User: A loop tryptophan near the N terminus stands out in the site on this target, a bacteriophage protein.

The target is: MSKNWMRHFELQLLDKDGKGIVLSDFKVVFDIQKTAPQSFAGFVGNFRIYNLSKNTENRIMGNEFAKIRVIAGYDGLEKTYDESDVGVVRDINPETIGQQDGANYGLIFNGDIRFTITGKDNVTDSWLLLQCIDSWEGHLSSVTVTTHAAGWTWQDIVDQGMKDYAPWGITKGAIPEMPPTVFPRGRVIFKTTRELMTDVSRQCNADWWYDNNQLYMRPDGKYLHEVSEAVVLNSNTGLIGRPKQTMGNGVNVRSLINPNIRMGGLIRLDQASVYRASLSSDEVANSPGRISEQNTNGNYTVSGTVNQQPASVSTDGDYIVVCIDYHGDTRGNPWYMDMVCIAKGSADMMNKSTLGKLGEVQ

The starting 71-residue minibinder is: SERFEKVEKLFDEALDLFHKGDKEGARKVAEEIRRLVKEGDDIDDQESAFLKFHLHNLIELFNRHGIPVKQ

This is the structural model for those sequences.
Amino acid sequence: MSKNWMRHFELQLLDKDGKGIVLSDFKVVFDIQKTAPQSFAGFVGNFRIYNLSKNTENRIMGNEFAKIRVIAGYDGLEKTYDESDVGVVRDINPETIGQQDGANYGLIFNGDIRFTITGKDNVTDSWLLLQCIDSWEGHLSSVTVTTHAAGWTWQDIVDQGMKDYAPWGITKGAIPEMPPTVFPRGRVIFKTTRELMTDVSRQCNADWWYDNNQLYMRPDGKYLHEVSEAVVLNSNTGLIGRPKQTMGNGVNVRSLINPNIRMGGLIRLDQASVYRASLSSDEVANSPGRISEQNTNGNYTVSGTVNQQPASVSTDGDYIVVCIDYHGDTRGNPWYMDMVCIAKGSADMMNKSTLGKLGEVQ
Amino acid sequence: SERFEKVEKLFDEALDLFHKGDKEGARKVAEEIRRLVKEGDDIDDQESAFLKFHLHNLIELFNRHGIPVKQ
């Protein structure tokens, strides 16, 4: 049976000049982790590629290629040409590729190749593992050494950081407006650019990351309209199971691989499919908070013996994506993504989860 | 799974009939696909989500081209 039916997958290997080859007809087992906040590494992808030709394997092991791009998702119903070839990377706009006539594929990962290793599962199945990290070379190597005269602002610091990142191919994705403070004393900067951008992020209570060689900074409680329009997720658009409330007001969501869902963007849960979590008696007894339960008259009764207010995500709502884990096997079953999401602002959570629960009874 | 393999074959048949211009043939095969996908549906199963995704797109394609099929 073809596990790759209607799935789209390309792994593009690129040299420092952006030229290279495309792999699309191989077994590839992959895991991609996108997390925020970043700690010491960017988005990480691990790609196990089976049964490469000796020539291709030697080129990869010989460090001919510096980075990868991964295009994944689903083919459309109207068959097009199979454009997968070894040898030449196509000039493809990753934001618009495969978004027509029922197709839904696009860029899900861009990364610098950190290391490669070979191995075998058995006598006949050999593989090459690539570990890749988005913007890894710039993250490691960019340094900011400069002096700002009296009268500097945090916007000057942002501009300096992006200027120092530019030689590494890192550009501005989205950075919020800085506080307007003007400083009366000059400043000498002598630090890694990543440390500088962390200082910037603290000024706006933000997390930051690299995505496709662009720097994104998201203030707490905000979403990034720059990355995509809200993605509607329901049983017809790839939702797997029902979203589940977590203890920290997070929502765990599983879907088919969808390249339109991006870090810091919105998903819109549609069709009243949100799952209400039930806490065990032990979890309730050990959790801080209050429980409010609606009775048959729509009134809430408060128990003095339970330390956590149960929360449920109501049926519809917008959710900010803050973690994405991709899992795929081009010749196996896995072809999905797990997301951690938060309600769009605390008020949105209160309005949709808690108040929706109150309204349902009344 | 056996259901997945059967639906895959029926999908190819439906699209082949559609491209040949056999609208009634395409419609009947699409109705069989719909029946198999809905009868075997498991909301927690990735395979079921995959089949529903492509079924939804197939039905939209056919309705746009005058081949009526219910979602």
């Amino acid at each position: 049976m073809s596990k790759n039916w209607m799935r789209h997958f390309e792994l593009q290997l690129l040299d420092k000049d952006g030229k290279g080859i495309v792999l699309s007809d191989f077994k590839v087992v992959f895991d991609i982790q996108k997390t925020a906040p970043q700690s010491f590494a960017g988005f990480v992808g691990n790609f196990r590629i089976y049964n490469l030709s000796k020539n291709t394997e030697n080129r990869i092991m010989g460090n001919e290629f510096a980075k990868i791009r991964v295009i994944a998702g689903y083919d459309g119903l109207e068959k097009t040409y199979d454009e997968s070839d070894v040898g030449v990377v196509r000039d493809i706009n990753p934001e618009t590729i495969g978004q027509q006539d029922g197709a839904n594929y696009g860029l899900i990962f861009n990364g610098d190749i950190r290391f490669t290793i070979t191995g075998k599962d058995n006598v006949t199945d050999s593989w090459l593992l690539l570990q890749c990290i988005d913007s890894w070379e710039g993250h490691l190597s960019s340094v900011t050494v400069t002096t700002h005269a009296a009268g500097w602002t945090w916007q000057d610091i942002v501009d300096q950081g992006m200027k120092d990142y530019a030689p590494w191919g890192i550009t501005k994705g989205a950075i919020p407006e800085m506080p307007p403070t003007v400083f009366p004393r000059g400043r000498v900067i002598f630090k890694t650019t990543r440390e500088l951008m962390t200082d910037v992020s603290r000024q706006c209570n933000a997390d930051w990351w690299y995505d496709n060689n662009q720097l994104y900074m998201r203030p707490d409680g905000k979403y990034l309209h720059e990355v995509s329009e809200a993605v509607v997720l329901n049983s017809n658009t790839g939702l797997i199971g029902r979203p589940k409330q977590t203890m920290g007001n997070g929502v765990n969501v599983r879907s088919l691989i969808n390249p339109n869902i991006r870090m810091g963007g919105l998903i819109r849960l549609d069709q009243a499919s949100v799952y209400r979590a039930s806490l065990s008696s032990d979890e309730v007894a050990n959790s801080p908070g209050r429980i409010s339960e609606q009775n048959t008259n729509g009134n809430y009764t408060v128990s003095g013996t339970v330390n956590q207010q149960p929360a449920s995500v109501s049926t519809d709502g917008d959710y900010i994506v803050v973690c994405i884990d991709y899992h795929g096997d081009t010749r196996g079953n896995p072809w999905y993504m797990d997301m951690v999401c938060i309600a769009k602002g605390s008020a949105d959570m209160m309005n949709k989860s808690t108040l929706g629960k109150l309204g349902e009874v009344q | 799974s056996e259901r997945f393999e059967k639906v895959e074959k029926l999908f190819d048949e439906a699209l082949d009939l559609f491209h040949k211009g056999d609208k009634e043939g395409a419609r009947k095969v699409a109705e069989e696909i719909r029946r198999l996908v809905k009868e075997g549906d498991d909301i927690d199963d990735q395979e079921s989500a995959f089949l529903k995704f492509h079924l939804h797109n197939l039905i939209e394609l056919f309705n746009r081209h005058g081949i009526p099929v219910k979602q």

How do they meet?

Advisor: That tryptophan, target W5, lies against F4, E8 and F11 of the binder's first helix. The third helix covers target M6, Y74, L77 and L256, while its Q46 hydrogen-bonds to the target backbone. All structures and binding outcomes here are computed, not measured. Each variant is compared with the parent sequence, the best design so far.

User: Does F4Y/F50H make it a weaker binder?

Advisor: No, predicted binding is about unchanged, and the parent stays. Binder Y4 still rests on target W5. In the third helix, H50 keeps target W5 and Y74 but loses M6, so a smaller, more polar ring seems tolerable.

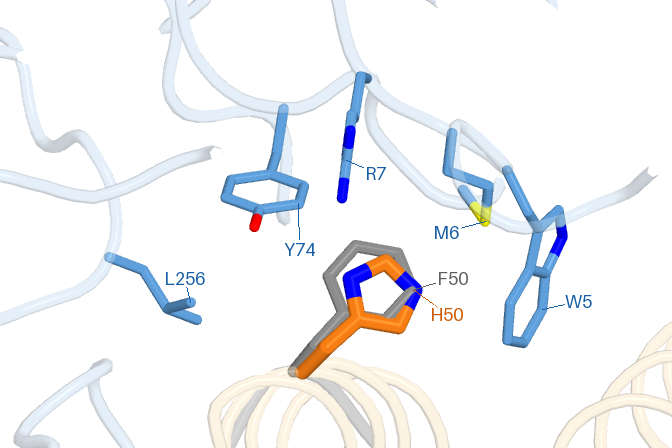
Binder F50H near target W5, M6 and Y74, with the old side chain gray, the new one orange and target residues blue. Here and below, any dashes link polar atoms that lie close in one sampled model; only those that persist from model to model count as bonds in the text.

User: What is the expected outcome of F18Y/K52R?

Advisor: Binding is likely improved, and this becomes the parent sequence. On the third helix, K52 only grazes target S235, whereas R52 packs against it and hydrogen-bonds to the backbone of target S235 and L239. First-helix Y18 gains a faint contact with target E78. Arginine's branched hydrogen-bond donors plausibly suit the loop backbone, though neither substitution is tested alone.

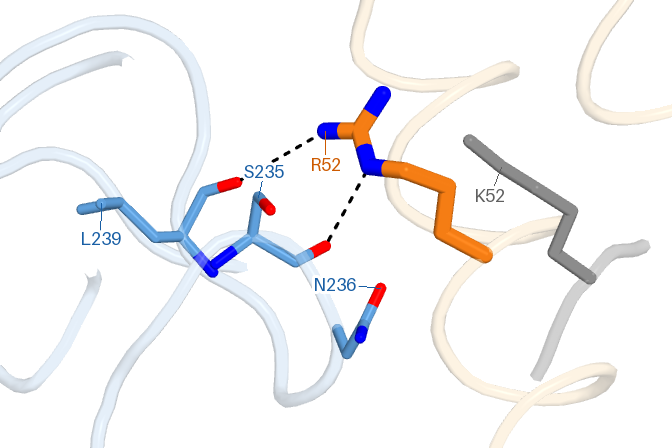
Binder K52R beside target S235, N236 and L239.

User: Is F4L/I43E deleterious to binding?

Advisor: No, it is predicted to be neutral and is not kept. Binder L4 still meets target W5. Loop residue E43 retains isoleucine's backbone hydrogen bond to target G241 and adds a salt bridge to target R242, but loses packing on G241, perhaps an even trade.

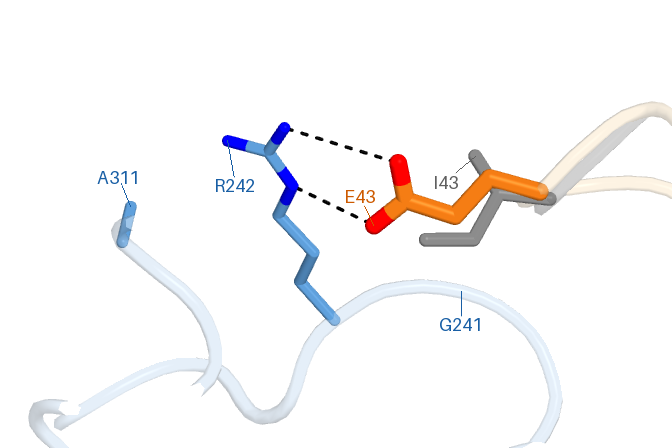
Binder I43E beside target G241 and R242.

User: How's binding affected by Q46N/F50E?

Advisor: It isn't, really, in the prediction, so the parent stands. The shorter binder N46 keeps the hydrogen bond to target N333 but loses the one to W335, along with packing on target I240, P334 and W335. Binder E50 gives up target W5 and M6 for a salt bridge to R7 and a hydrogen bond to Y74. Gains and losses may cancel.

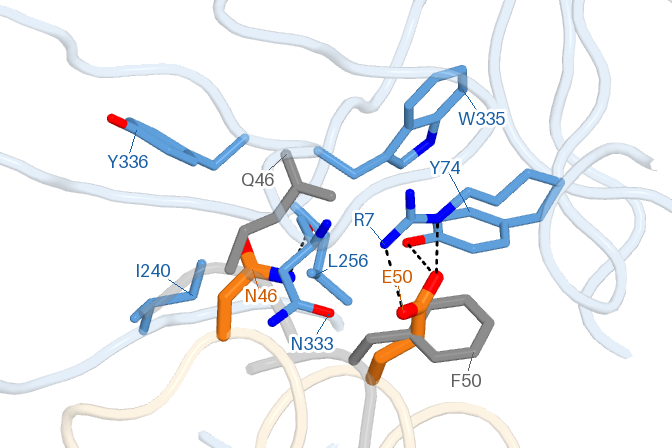
Binder Q46N/F50E with target R7, Y74, N333 and W335.

User: Does F11M/H19F weaken binding?

Advisor: Yes, predicted binding is weaker, and the variant is dropped. In the first helix, F11 spans target W5 and L77, while M11 reaches only W5. Binder position 19 moves from brushing target L77 to resting on E78, and binder I43 loses its backbone bond to target G241. The missing ring at 11 may matter, but its effect is not isolated.

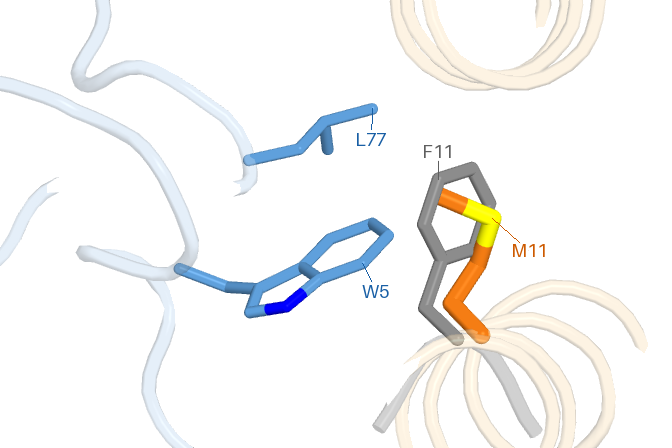
Binder F11M with target W5 and L77.

User: What should I expect from E8I/I43L/F50E?

Advisor: Binding is likely improved, making this the new parent sequence. Binder I8 keeps target W5 and adds S2, E50 again bonds with target R7 and Y74, and L43 lets go of target G241 and R242. The pose shifts: binder D12 and L15 reach target W5 as F4 leaves it, binder F11 loses target L77, and binder R52 loses its hydrogen bond to target S235. Charge pairing at 50 and nonpolar packing at 8 may both contribute.

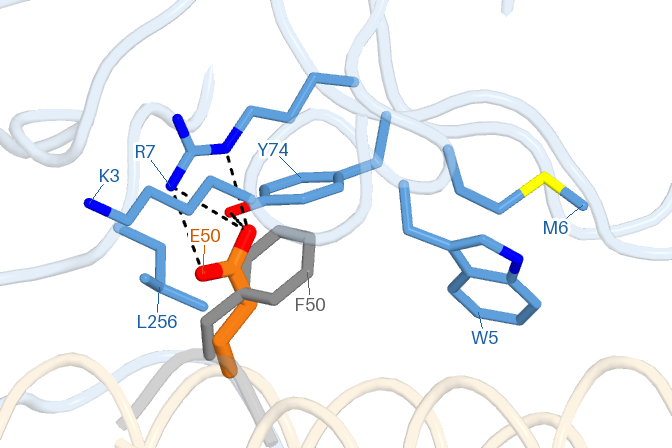
Binder F50E with target R7, Y74 and L256.

User: Is F53V/H54I/N57Y deleterious?

Advisor: Yes, it is predicted to be severely deleterious and is discarded. In the third helix, F53 contacts target Y74, T237 and L256, but V53 keeps only T237. Binder I54 retains target M6 while losing W5 and Y74, and binder Y57 only skims target L77, where asparagine packs. Removing the rings around Y74 is a plausible cause.

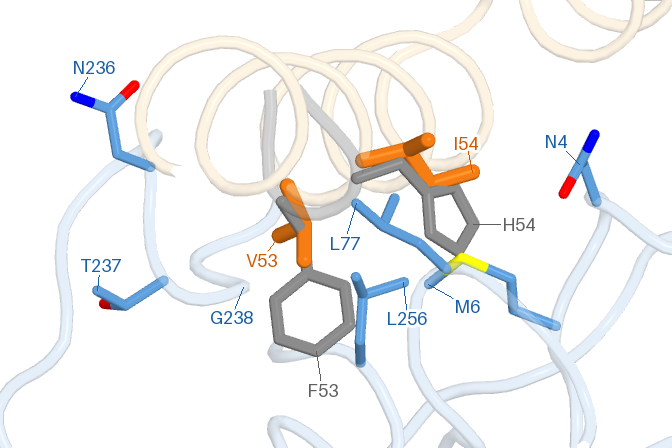
Binder F53V/H54I with target M6, T237 and L256.

User: How does F4A/E5D/K9R affect binding?

Advisor: Hardly at all, as modelled, and the parent remains. Binder A4 loses phenylalanine's contact with target K3, while binder D5 gains packing on target M1 and hydrogen bonds to S2. Binder position 9 has no stable contact either way. This end of the first helix appears permissive.

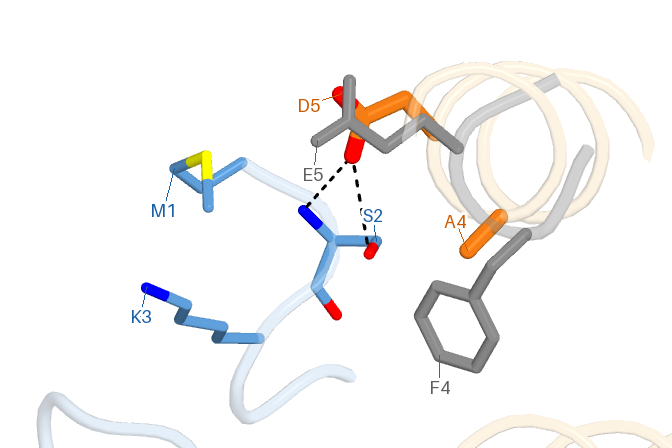
Binder F4A/E5D with target M1, S2 and K3.

User: Does F53D/H56N/L58W give a weaker binder?

Advisor: Yes, a far weaker one by prediction, so it is set aside. Binder D53 keeps target L256 but loses Y74 and T237. Binder N56 and W58 preserve their positions' contacts with target N236 and L77, respectively. A carboxylate replacing a ring on this largely nonpolar patch is probably costly, although the other substitutions may contribute.

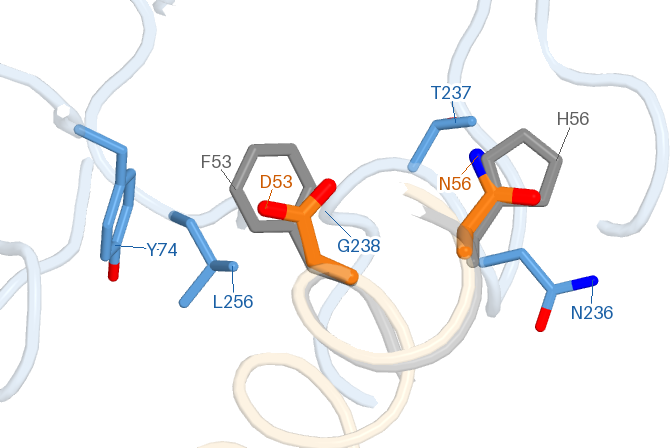
Binder F53D/H56N with target Y74, N236, T237 and L256.

User: How is I8L/R52K/H54S expected to compare with the parent?

Advisor: Binding is likely impaired, and the parent is retained. Binder L8 keeps target W5 but loses S2, and binder K52 still lies against target S235. The small binder S54 touches target W5 without reaching M6 or Y74 as histidine does, while binder L15 slips off W5. Thinner packing here could explain the decline.

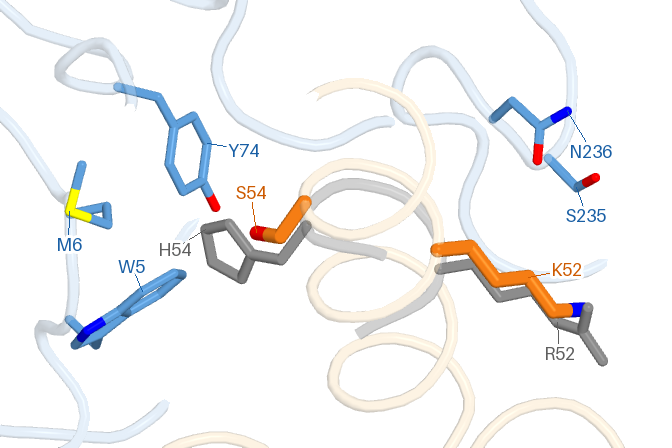
Binder R52K/H54S with target W5, M6, Y74 and S235.

User: Is F4Y/F53Y harmful to binding?

Advisor: No, it is neutral in the prediction and is not carried forward. Both tyrosines keep the phenylalanines' partners: target K3 for position 4, and target Y74, T237 and L256 for 53. An added hydroxyl seems acceptable when the ring remains.

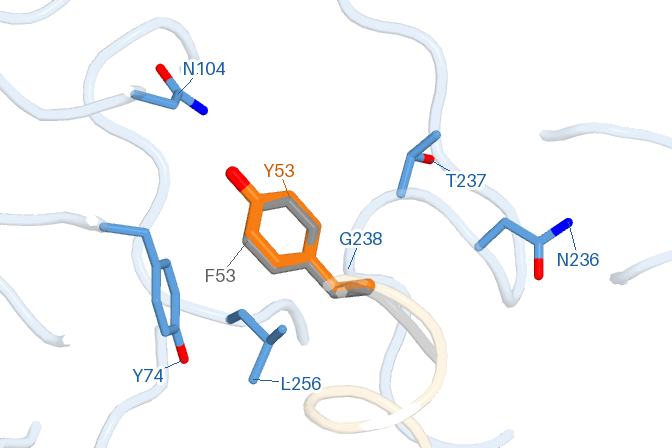
Binder F53Y with target Y74, T237 and L256.

User: How's binding affected by E5D/D12H/D45N?

Advisor: Little change is predicted, so the parent stays. Binder D5 remains peripheral, and H12 packs and hydrogen-bonds with target W5 just as aspartate does. Binder N45 exchanges packing on target G241 for a glancing contact with I240. Binder L43 and R52 gain hydrogen bonds to the target backbone, without evident benefit.

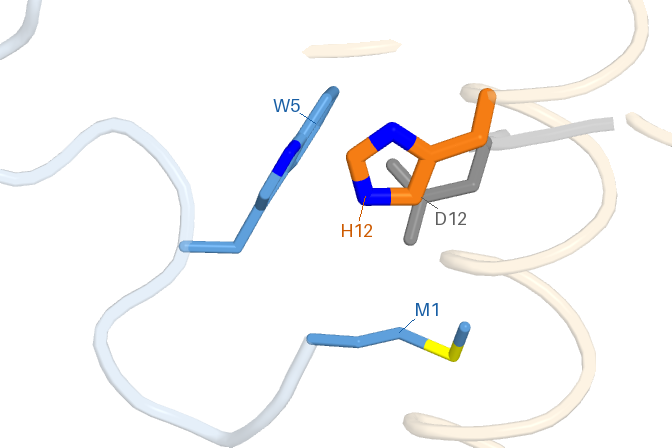
Binder D12H with target M1 and W5.

User: Does E50F/R52K weaken binding?

Advisor: Yes, modelled binding is weaker, and the variant is not kept. Binder F50 lies against target W5 and Y74 but loses the R7 salt bridge, the Y74 hydrogen bond and the L256 contact. Binder D12 and L15 also lose packing on target W5. Since binder K52 still meets target S235, losing glutamate is the likelier cause.

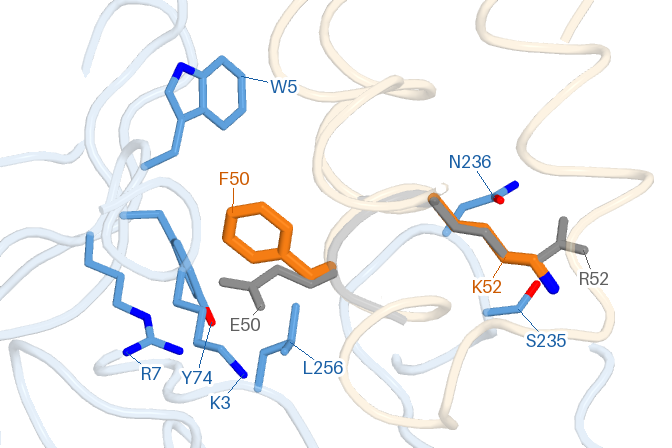
Binder E50F/R52K with target W5, R7, Y74 and S235.

User: What is the expected outcome of D12E/R52K/F53Y?

Advisor: Binding is likely comparable, leaving the parent in place. Binder E12 preserves the hydrogen bond to target W5, K52 the contact with target S235, and Y53 the packing on target Y74, T237 and L256. This suggests that the earlier declines involving R52K owe more to the accompanying substitutions.

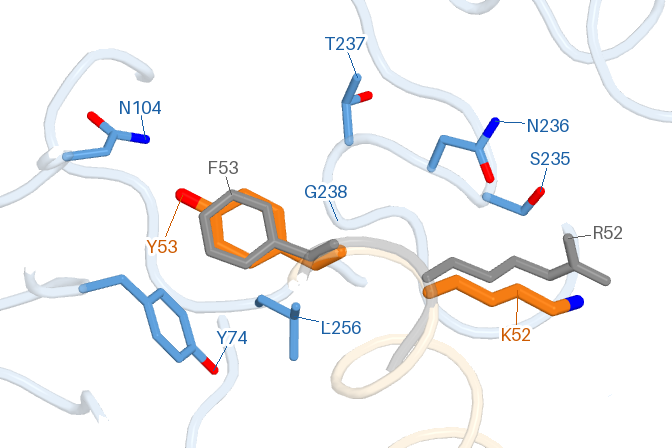
Binder R52K/F53Y with target Y74, S235, T237 and L256.

User: Which design is best overall?

Advisor: The one carrying E8I/F18Y/I43L/F50E/K52R, which has a confidently modelled interface and is predicted to bind far better than the start.

Its sequence is: SERFEKVIKLFDEALDLYHKGDKEGARKVAEEIRRLVKEGDDLDDQESAELRFHLHNLIELFNRHGIPVKQ

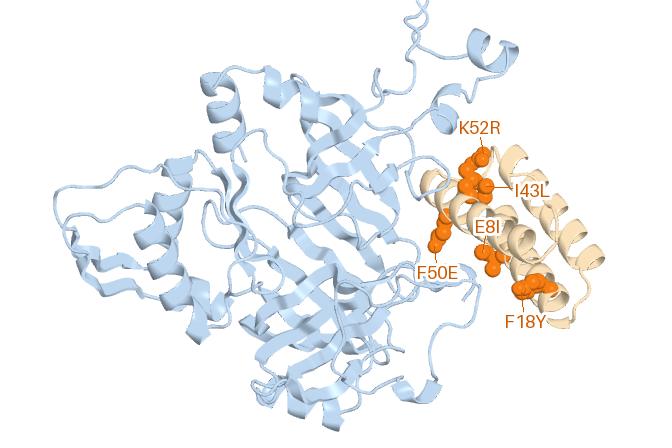
The whole final complex, with the target pale blue, the binder pale orange and side chains that differ from the start as orange spheres.

User: What does this target want from a binder?

Advisor: The predictions favor a third helix that surrounds target Y74: glutamate at 50 to bond with it and target R7, phenylalanine or tyrosine at 53 to span target T237 and L256, and histidine at 54 to reach target W5 and M6. Binder Q46 has the length to bond with the backbone of target N333 and W335. Arginine suits 52, though lysine can be tolerated.

On the first helix, they favor nonpolar I8, F11 and L15 around target W5, plus a hydrogen-bonding side chain at 12. Binder positions 4 and 43 are permissive. Because substitutions come in groups, these preferences are inferences. The predictions argue against replacing the ring at 11 or returning to phenylalanine at 50 in the final pose, and most strongly against exchanging the rings at 53 and 54 for small or aliphatic side chains.